Biochemist: The target is a nucleotidyltransferase domain-containing protein from Actinomycetota: MVLTTAVNRRELQRYLARVGDRWPIDIAVLGGARVADEQGAPPQRERGPEFIVILVSSSFEGMPWLERVYHAGSLWDGLEMGAPADVHCYTPSEFERKRVTLPRVSQAVEHGIDLLAEAPA

The starting nanobody, numbered sequentially along its chain, is: QLQLVESGGGLVQPGGSLRLSCEASGFTSGIVHSYWYRQAPGKQRELVAFITRGGTIDYADSVKGRFTISRDNAKNTVYLQMNSLRPEDTAIYYCAKLYRRGYKLKIYWGKGTPVTVSS

Modelled complex:
């Protein structure tokens, strides 16, 4: 089994930087089974993808959805992170629709890590 | 504490107009999106309009051209101008905000303001 259960935060920040160099990002969320394990969430009946990445940007307007996920997915370093990611790239309008219609997206938003958060008191 | 208060709902005839207001208190710079949702009797709650922190706006197809979302940051208030109202716009209208707090995103809801469009 994986020698470390911790999410590689340094690589995650490098990933976000690579993504941010390409598109300005409004919302970036990391979910998935690995994140739930780290946060002590109760086990789901079926284990889903180890990582789910949700990226939201107005710059995705007019870009075919498959092209977005190909480029954003290619920036993910699965070796450094310890698993591949299920990458979702949405415009703000698509995000608002998907987060209420797709359980995997709503779960990631509700239980995942907000990658753009400041560490406030 | 965090609070969203809607106002401006009421009874109006078809073709009329209403302006909804949503005043926020207790929210800080963590607001990511502001929303208007509505729920008609017997239907699921649906997104009507939203505005992002950066000013990107979008609408449900059923209200495009008739409704306008706007905001006044000095008053912590978001508005929905509803023109050319139709009976199918009858619903309870909810203000909502996607709010960044700590390392989480969470949606906060107002209590709603009823709108009735009827002859």
């Amino acid at each position: 089994m994986v020698l470390t259960t911790a999410v590689n935060r340094r690589e995650l920040q490098r990933y976000l930087a690579r993504v941010g160099d390409r598109w300005p990002i409004d919302i970036a969320v990391l979910g998935g089974a690995r994140v739930a394990d780290e946060q002590g969430a109760p086990p789901q009946r079926e284990r889903g993808p180890e990582f789910i990445v949700i990226l939201v940007s107005s710059s995705f307007e007019g870009m075919p959805w498959l092209e977005r996920v190909y480029h954003a997915g290619s920036l993910w370093d699965g070796l450094e992170m310890g698993a591949p990611a299920d990458v979702h790239c949405y415009t703000p309008s698509e995000f608002e629709r998907k987060r209420v219609t797709l359980p995997r997206v709503s779960q990631a938003v509700e239980h995942g890590i907000d990658l753009l958060a400041e560490a406030p008191a | 504490q965090l609070q969203l208060v809607e106002s401006g709902g009421g009874l109006v005839q078809p073709g009329g107009s209403l302006r909804l207001s949503c005043e926020a208190s207790g929210f800080t710079s963590g607001i990511v999106h502001s929303y208007w949702y509505r729920q008609a009797p017997g239907k699921q709650r649906e997104l009507v309009a939203f505005i992002t922190r950066g000013g990107t706006i979008d609408y449900a197809d059923s209200v495009k051209g008739r409704f306008t979302i706007s905001r006044d940051n000095a008053k912590n208030t978001v508005y929905l101008q509803m023109n050319s109202l139709r009976p199918e716009d009858t619903a309870i209208y909810y203000c909502a905000k996607l709010y960044r707090r700590g390392y989480k995103l969470k949606i906060y809801w107002g209590k709603g303001t009823p709108v009735t469009v009827s002859s």

Structural biologist: Every structure and binding outcome we discuss is a computational prediction, not a measurement.

Biochemist: The first trial is H33->K + G102->M. The binder's H33, in CDR1, hydrogen-bonds to target E96, while G102 in CDR3 grazes target A117. What happens?

Structural biologist: The variant ranks far lower than the starting design, which remains the baseline. It has no reliable pose, so I can't describe new contacts or say which substitution is responsible.

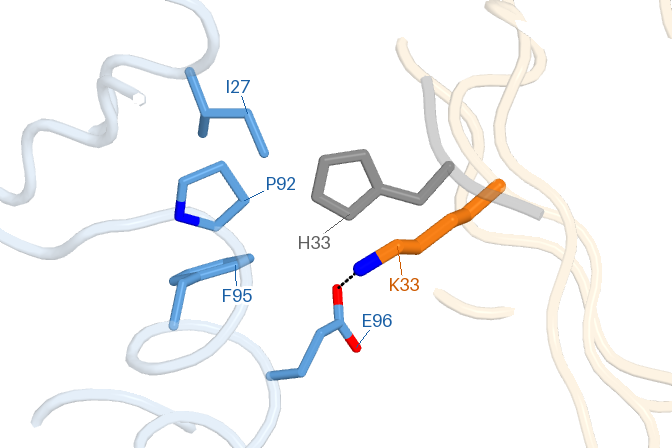
H33->K is shown near target I27, P92, F95 and E96, with the old side chain gray, the new one orange and the target's residues blue. Dashes in these pictures mark polar contacts in a single prediction; the discussion ignores those that don't recur across predictions.

Biochemist: What about Y103->S + K104->R in CDR3? Y103 makes a backbone-to-backbone hydrogen bond with target D114 and rests against A117. The binder's K104 hydrogen-bonds to target Q39 and the backbone of H111 and G112.

Structural biologist: Predicted binding is about the same, so the baseline stays. S103 keeps the backbone bond, and R104 lies against target H111. A backbone bond needs no particular side chain, which may explain why the tyrosine can go.

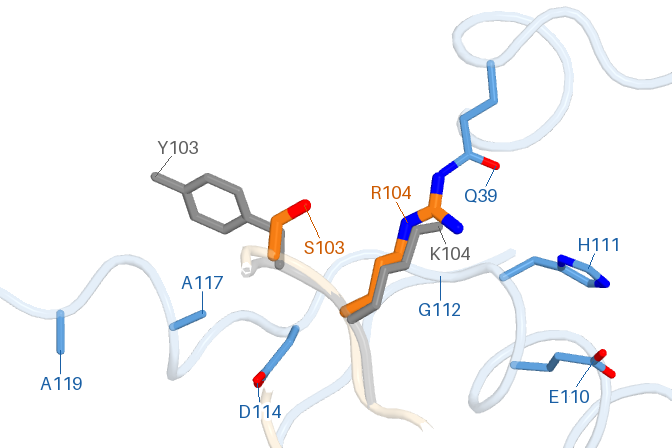
Y103->S + K104->R is shown with target Q39, H111, G112, D114 and A117.

Biochemist: In CDR2, F50 sits against target P92, S93 and E96, and the binder's D58 hydrogen-bonds to that same serine. How does F50->I + D58->S fare?

Structural biologist: It ranks about level and isn't kept. I50 still meets target P92 and S93, but the new serine only brushes S93. Target E96 trades its hydrogen bond with binder H33 for one with framework Y37, so rearrangement may offset the losses.

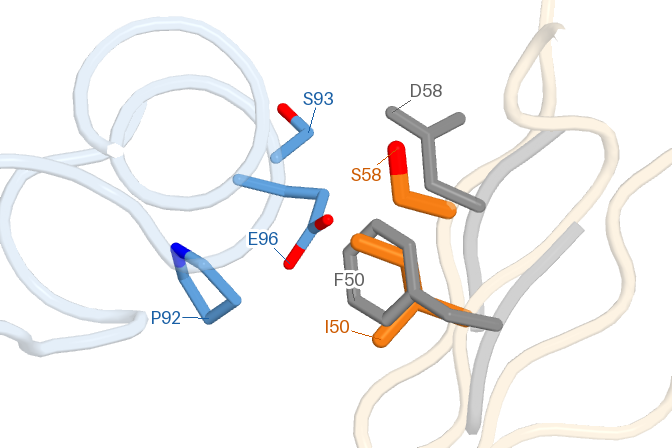
F50->I + D58->S is shown beside target P92, S93 and E96.

Biochemist: And Y103->L + K104->H, where the original pair contacts target Q39, H111, G112, D114 and A117?

Structural biologist: That is a poorer predicted binder. L103 retains the backbone bond to target D114, but H104 bonds only to the backbone of target G112. Histidine is shorter than lysine or arginine and mostly neutral, so lost reach or charge could matter, though the leucine may contribute.

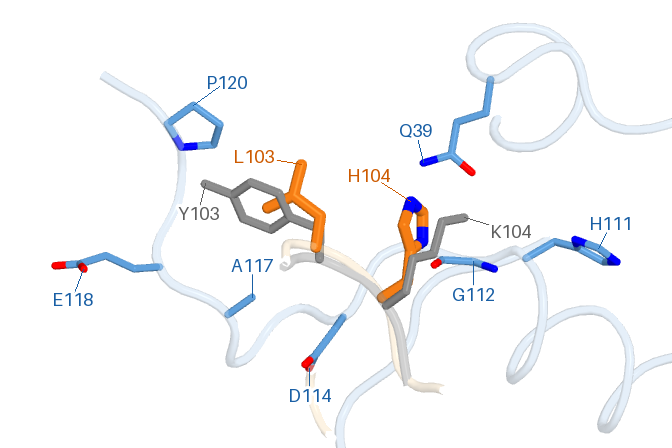
Y103->L + K104->H appears with target Q39, H111, G112 and D114.

Biochemist: Suppose those two residues, with their bonds to target D114, Q39, H111 and G112, undergo Y103->R + K104->N instead.

Structural biologist: The modelled interaction gets much weaker, with no dependable pose to inspect. Asparagine fits the idea that a short, neutral side chain is unsuited to binder position 104, but I can't separate its effect from the arginine's.

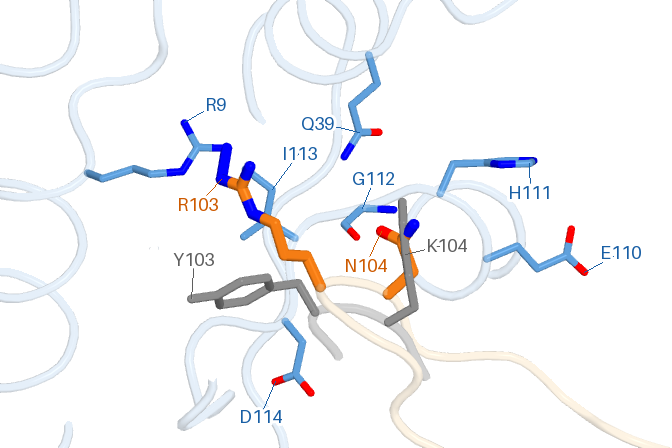
Y103->R + K104->N is drawn with target Q39, H111, G112 and D114.

Biochemist: F50->Y + L105->Q changes both the ring against target P92, S93 and E96 and the CDR3 leucine against target D114. What is the result?

Structural biologist: It is predicted to impair binding severely, and the nanobody can't be placed with confidence. Both substitutions put polar groups on nonpolar contact residues. Burying such groups without hydrogen-bond partners is costly, which is one possible explanation.

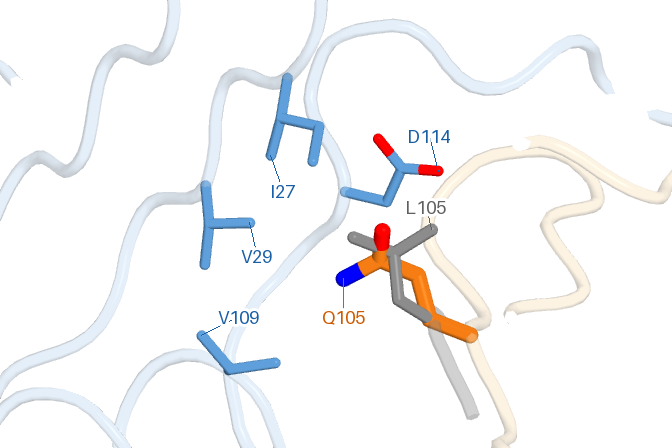
L105->Q is shown near target I27, V29, V109 and D114, with the variant laid onto the baseline's pose.

Biochemist: How about F50->I + G102->P? The phenylalanine covers target P92, S93 and E96, while the glycine hardly reaches target A117.

Structural biologist: This ranks lower. I50 contacts only target P92, the binder's P102 has no consistent partner, and its H33 loses the bond to target E96. Since isoleucine is tolerated alongside D58->S, proline may be constraining CDR3 unfavorably, although this trial doesn't isolate it.

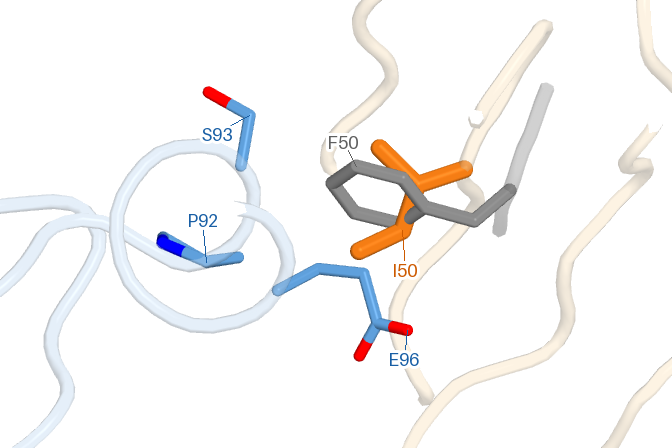
F50->I is shown with target P92, S93 and E96.

Biochemist: I107 in CDR3 makes only glancing contact with target R99. What does I107->Q do?

Structural biologist: The modelled interaction gets stronger, and this becomes the baseline. Q107 hydrogen-bonds to target R99, while binder Y37 gives up its own bond to that arginine. Glutamine's amide oxygen can accept a hydrogen bond from the guanidinium group, which isoleucine cannot, and that probably accounts for the gain.

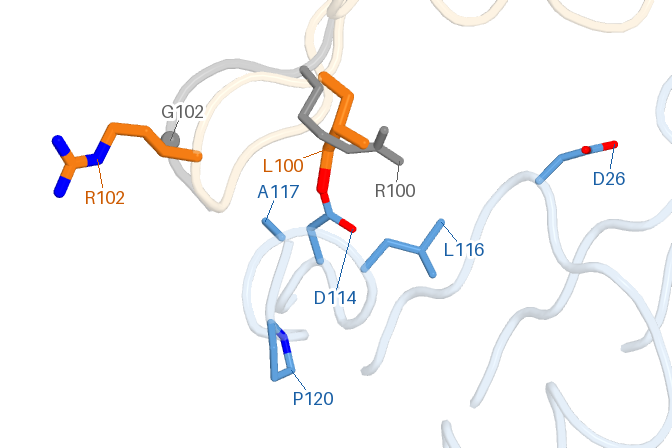
I107->Q is shown beside target R99.

Biochemist: Hold on, the trial R100->L + G102->R comes before that one, so it is compared with the starting design. R100 in CDR3 forms a salt bridge with target D114 and touches L116 and A117, while binder G102 skims target A117. How does it fare?

Structural biologist: It is a far poorer predicted binder, with no trustworthy pose, and is dropped. Leucine can't hydrogen-bond to target D114, which may matter. So may losing the flexible glycine.

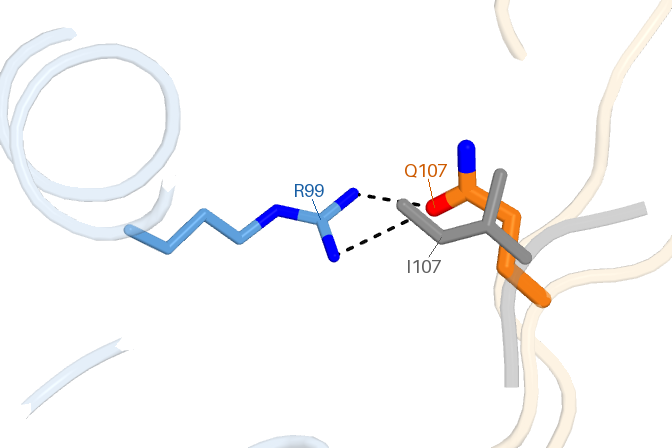
I107->Q is shown beside target R99.

Biochemist: With Q107 in place, consider T56->F + Y103->G. T56 in CDR2 hydrogen-bonds to target S58, and binder Y103 contacts target D114 and A117.

Structural biologist: That is expected to be a stronger binder, and both substitutions carry forward. F56 lies against target P92, and binder G103 keeps the backbone bond to target D114. Aromatic rings often stack well on proline, and glycine may relax the loop, but the credit can't be divided.

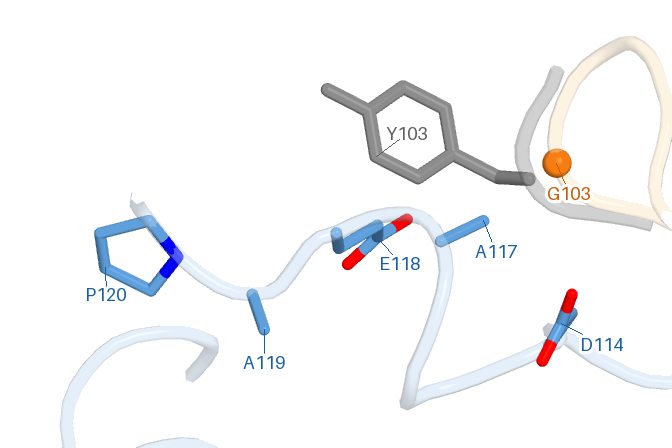
Y103->G is shown with target D114, A117 and E118.

Biochemist: Next is R100->S + K104->R. In this baseline, R100 has its salt bridge to target D114 and contacts with L116 and A117, while binder K104 bonds to the backbone of target H111.

Structural biologist: The pair ranks higher and becomes the baseline. S100 hydrogen-bonds to target D114, and R104 rests on target H111. Binder H33 also gains contacts with target D26 and I27, and binder T52 with target D26. The smaller serine may let that patch come closer while still partnering the aspartate, though neither substitution is tested alone.

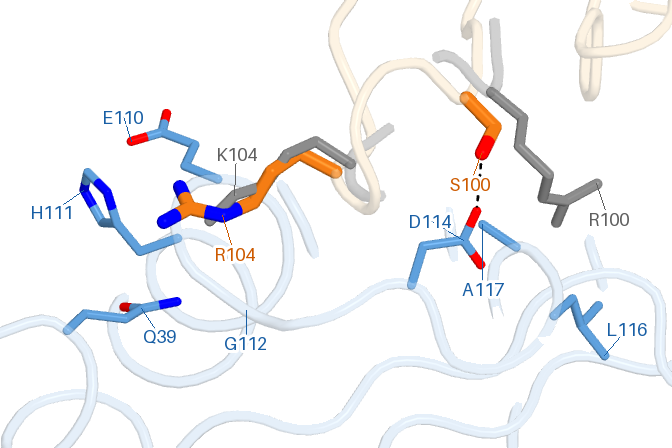
R100->S + K104->R appears with target H111, D114, L116 and A117.

Biochemist: What of H33->M + Y35->Q in CDR1? H33 now bonds to target D26 and E96 and touches I27 and F95. Binder Y35 bonds to target E96 and R99.

Structural biologist: It is predicted to impair binding. M33 lies against target F95 and E96 without hydrogen bonds, and Q35 bonds to target E96 but not R99. New contacts from binder Y37 and L98 apparently don't make up for the lost polar ones.

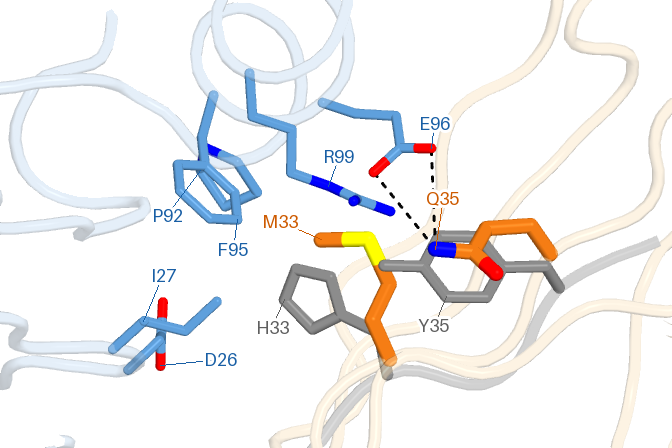
H33->M + Y35->Q is drawn with target D26, I27, F95, E96 and R99.

Biochemist: And F50->H + L105->Y, replacing the ring on target P92, S93 and E96 and the leucine on target D114?

Structural biologist: This ranks far lower and yields no convincing pose. Histidine may be too polar for the first site, or tyrosine too bulky for the second, but there are no contacts to settle it.

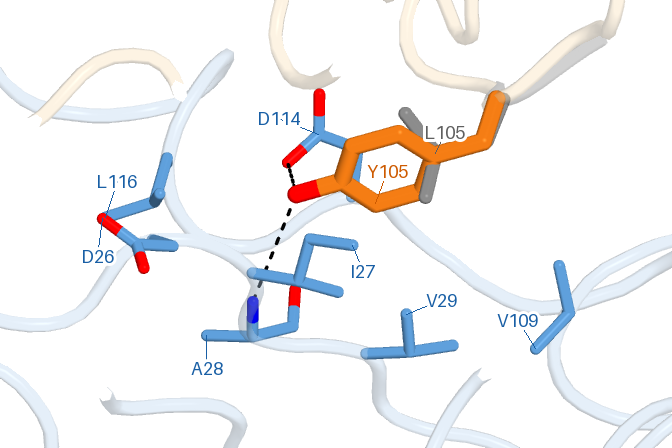
L105->Y is shown among target I27, V29, V109 and D114.

Biochemist: What does F50->L do alone, at that contact with target P92, S93 and E96?

Structural biologist: The variant is expected to be a much weaker binder. L50 keeps target P92 and S93 but loses E96. Binder H33 loses its bonds to target D26 and E96 and its contact with F95, and now touches P92. The phenyl ring may therefore help organize its neighbors. The contacts don't explain why isoleucine is tolerated with D58->S on the earlier baseline.

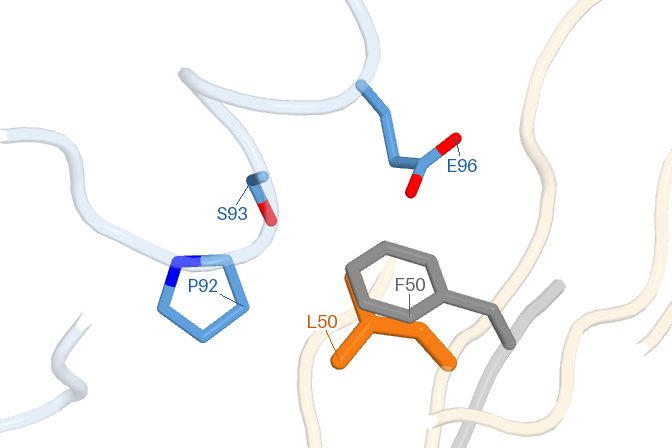
F50->L is shown beside target P92, S93 and E96.

Biochemist: Binder G103 meets target D114 through its backbone. Does G103->K change anything?

Structural biologist: The ranking is essentially unchanged, and glycine stays. K103 keeps the backbone bond and adds contact with target E118, again suggesting that the main chain does most of the work here.

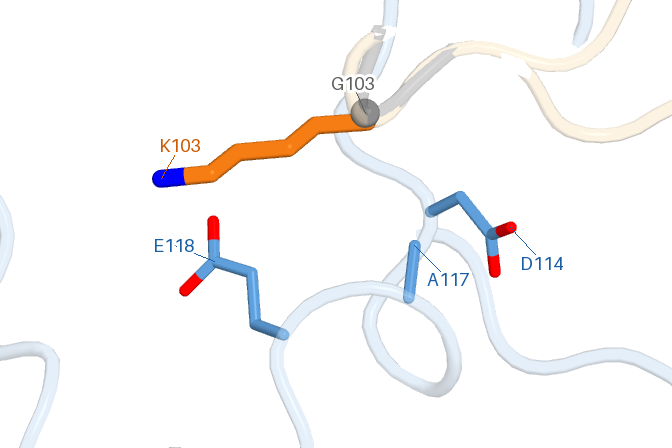
G103->K appears with target D114, A117 and E118.

Biochemist: How does S100->R + Q107->T compare? The serine hydrogen-bonds to target D114, and the glutamine to target R99.

Structural biologist: The modelled interaction gets weaker. R100 restores the salt bridge, but T107 scarcely reaches target R99, and the contacts of binder H33 and T52 with the target's D26 and I27 patch disappear. That fits arginine holding the patch away and threonine being too short, though either could dominate.

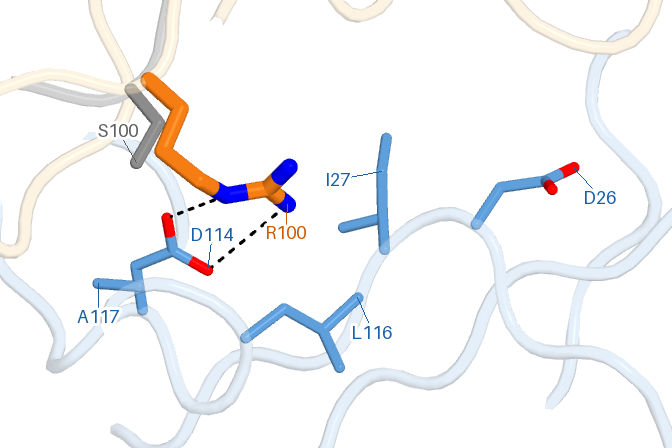
S100->R is drawn with target D26, I27, D114, L116 and A117.

Biochemist: And H33->Q + G103->N? The histidine contacts target D26, I27, F95 and E96, and the glycine has its backbone bond to target D114.

Structural biologist: It is a poorer predicted binder. N103 preserves the backbone bond, while Q33 keeps target I27 and E96 but loses D26 and F95. Given the tolerance at binder position 103, losing the histidine ring seems the likelier cause.

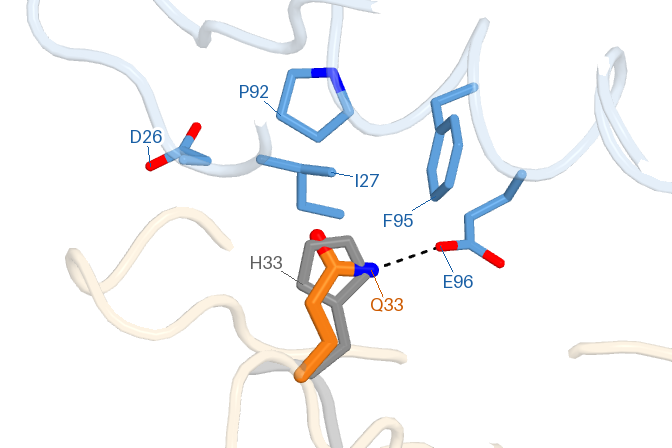
H33->Q is shown with target D26, I27, F95 and E96.

Biochemist: Which design ranks highest overall?

Structural biologist: The one carrying T56->F + R100->S + Y103->G + K104->R + I107->Q. It is a far better predicted binder than the start, with a confidently modelled interface: QLQLVESGGGLVQPGGSLRLSCEASGFTSGIVHSYWYRQAPGKQRELVAFITRGGFIDYADSVKGRFTISRDNAKNTVYLQMNSLRPEDTAIYYCAKLYSRGGRLKQYWGKGTPVTVSS

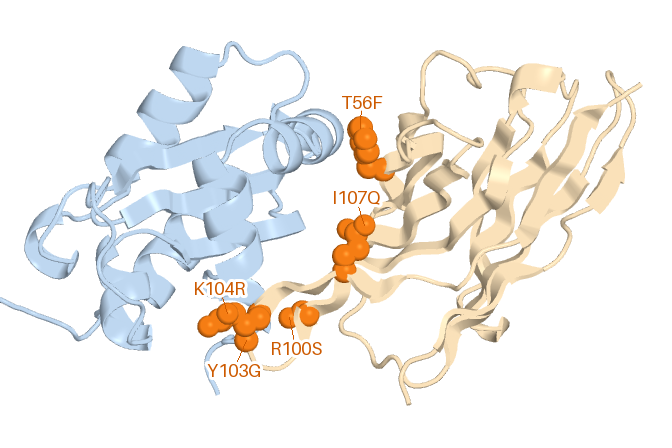
The whole final complex shows the target in pale blue and the binder in pale orange, with side chains that differ from the start as orange spheres.

Biochemist: So what does this target want from a binder?

Structural biologist: Along the target's helix from P92 to R99, the predictions favor aromatic packing combined with hydrogen bonds. Binder F50 and F56 cover target P92, binder H33 bridges target D26 and E96, and binder Y35 bonds to target E96 and R99. Binder Q107 offers that arginine a polar partner with enough reach. F50 and Q107 have the clearest support, since single substitutions test them.

Around target D114, they favor a small hydrogen-bonding residue at binder position 100, leucine at 105 and a backbone bond from 103, whose side chain can vary. A long, positive side chain seems to suit binder position 104, beside target H111.

They disfavor leucine at binder position 50. From paired substitutions, and so less certainly, they also argue against more polar rings there, shorter residues at 104, and replacing the binder's H33, Y35, G102 or L105.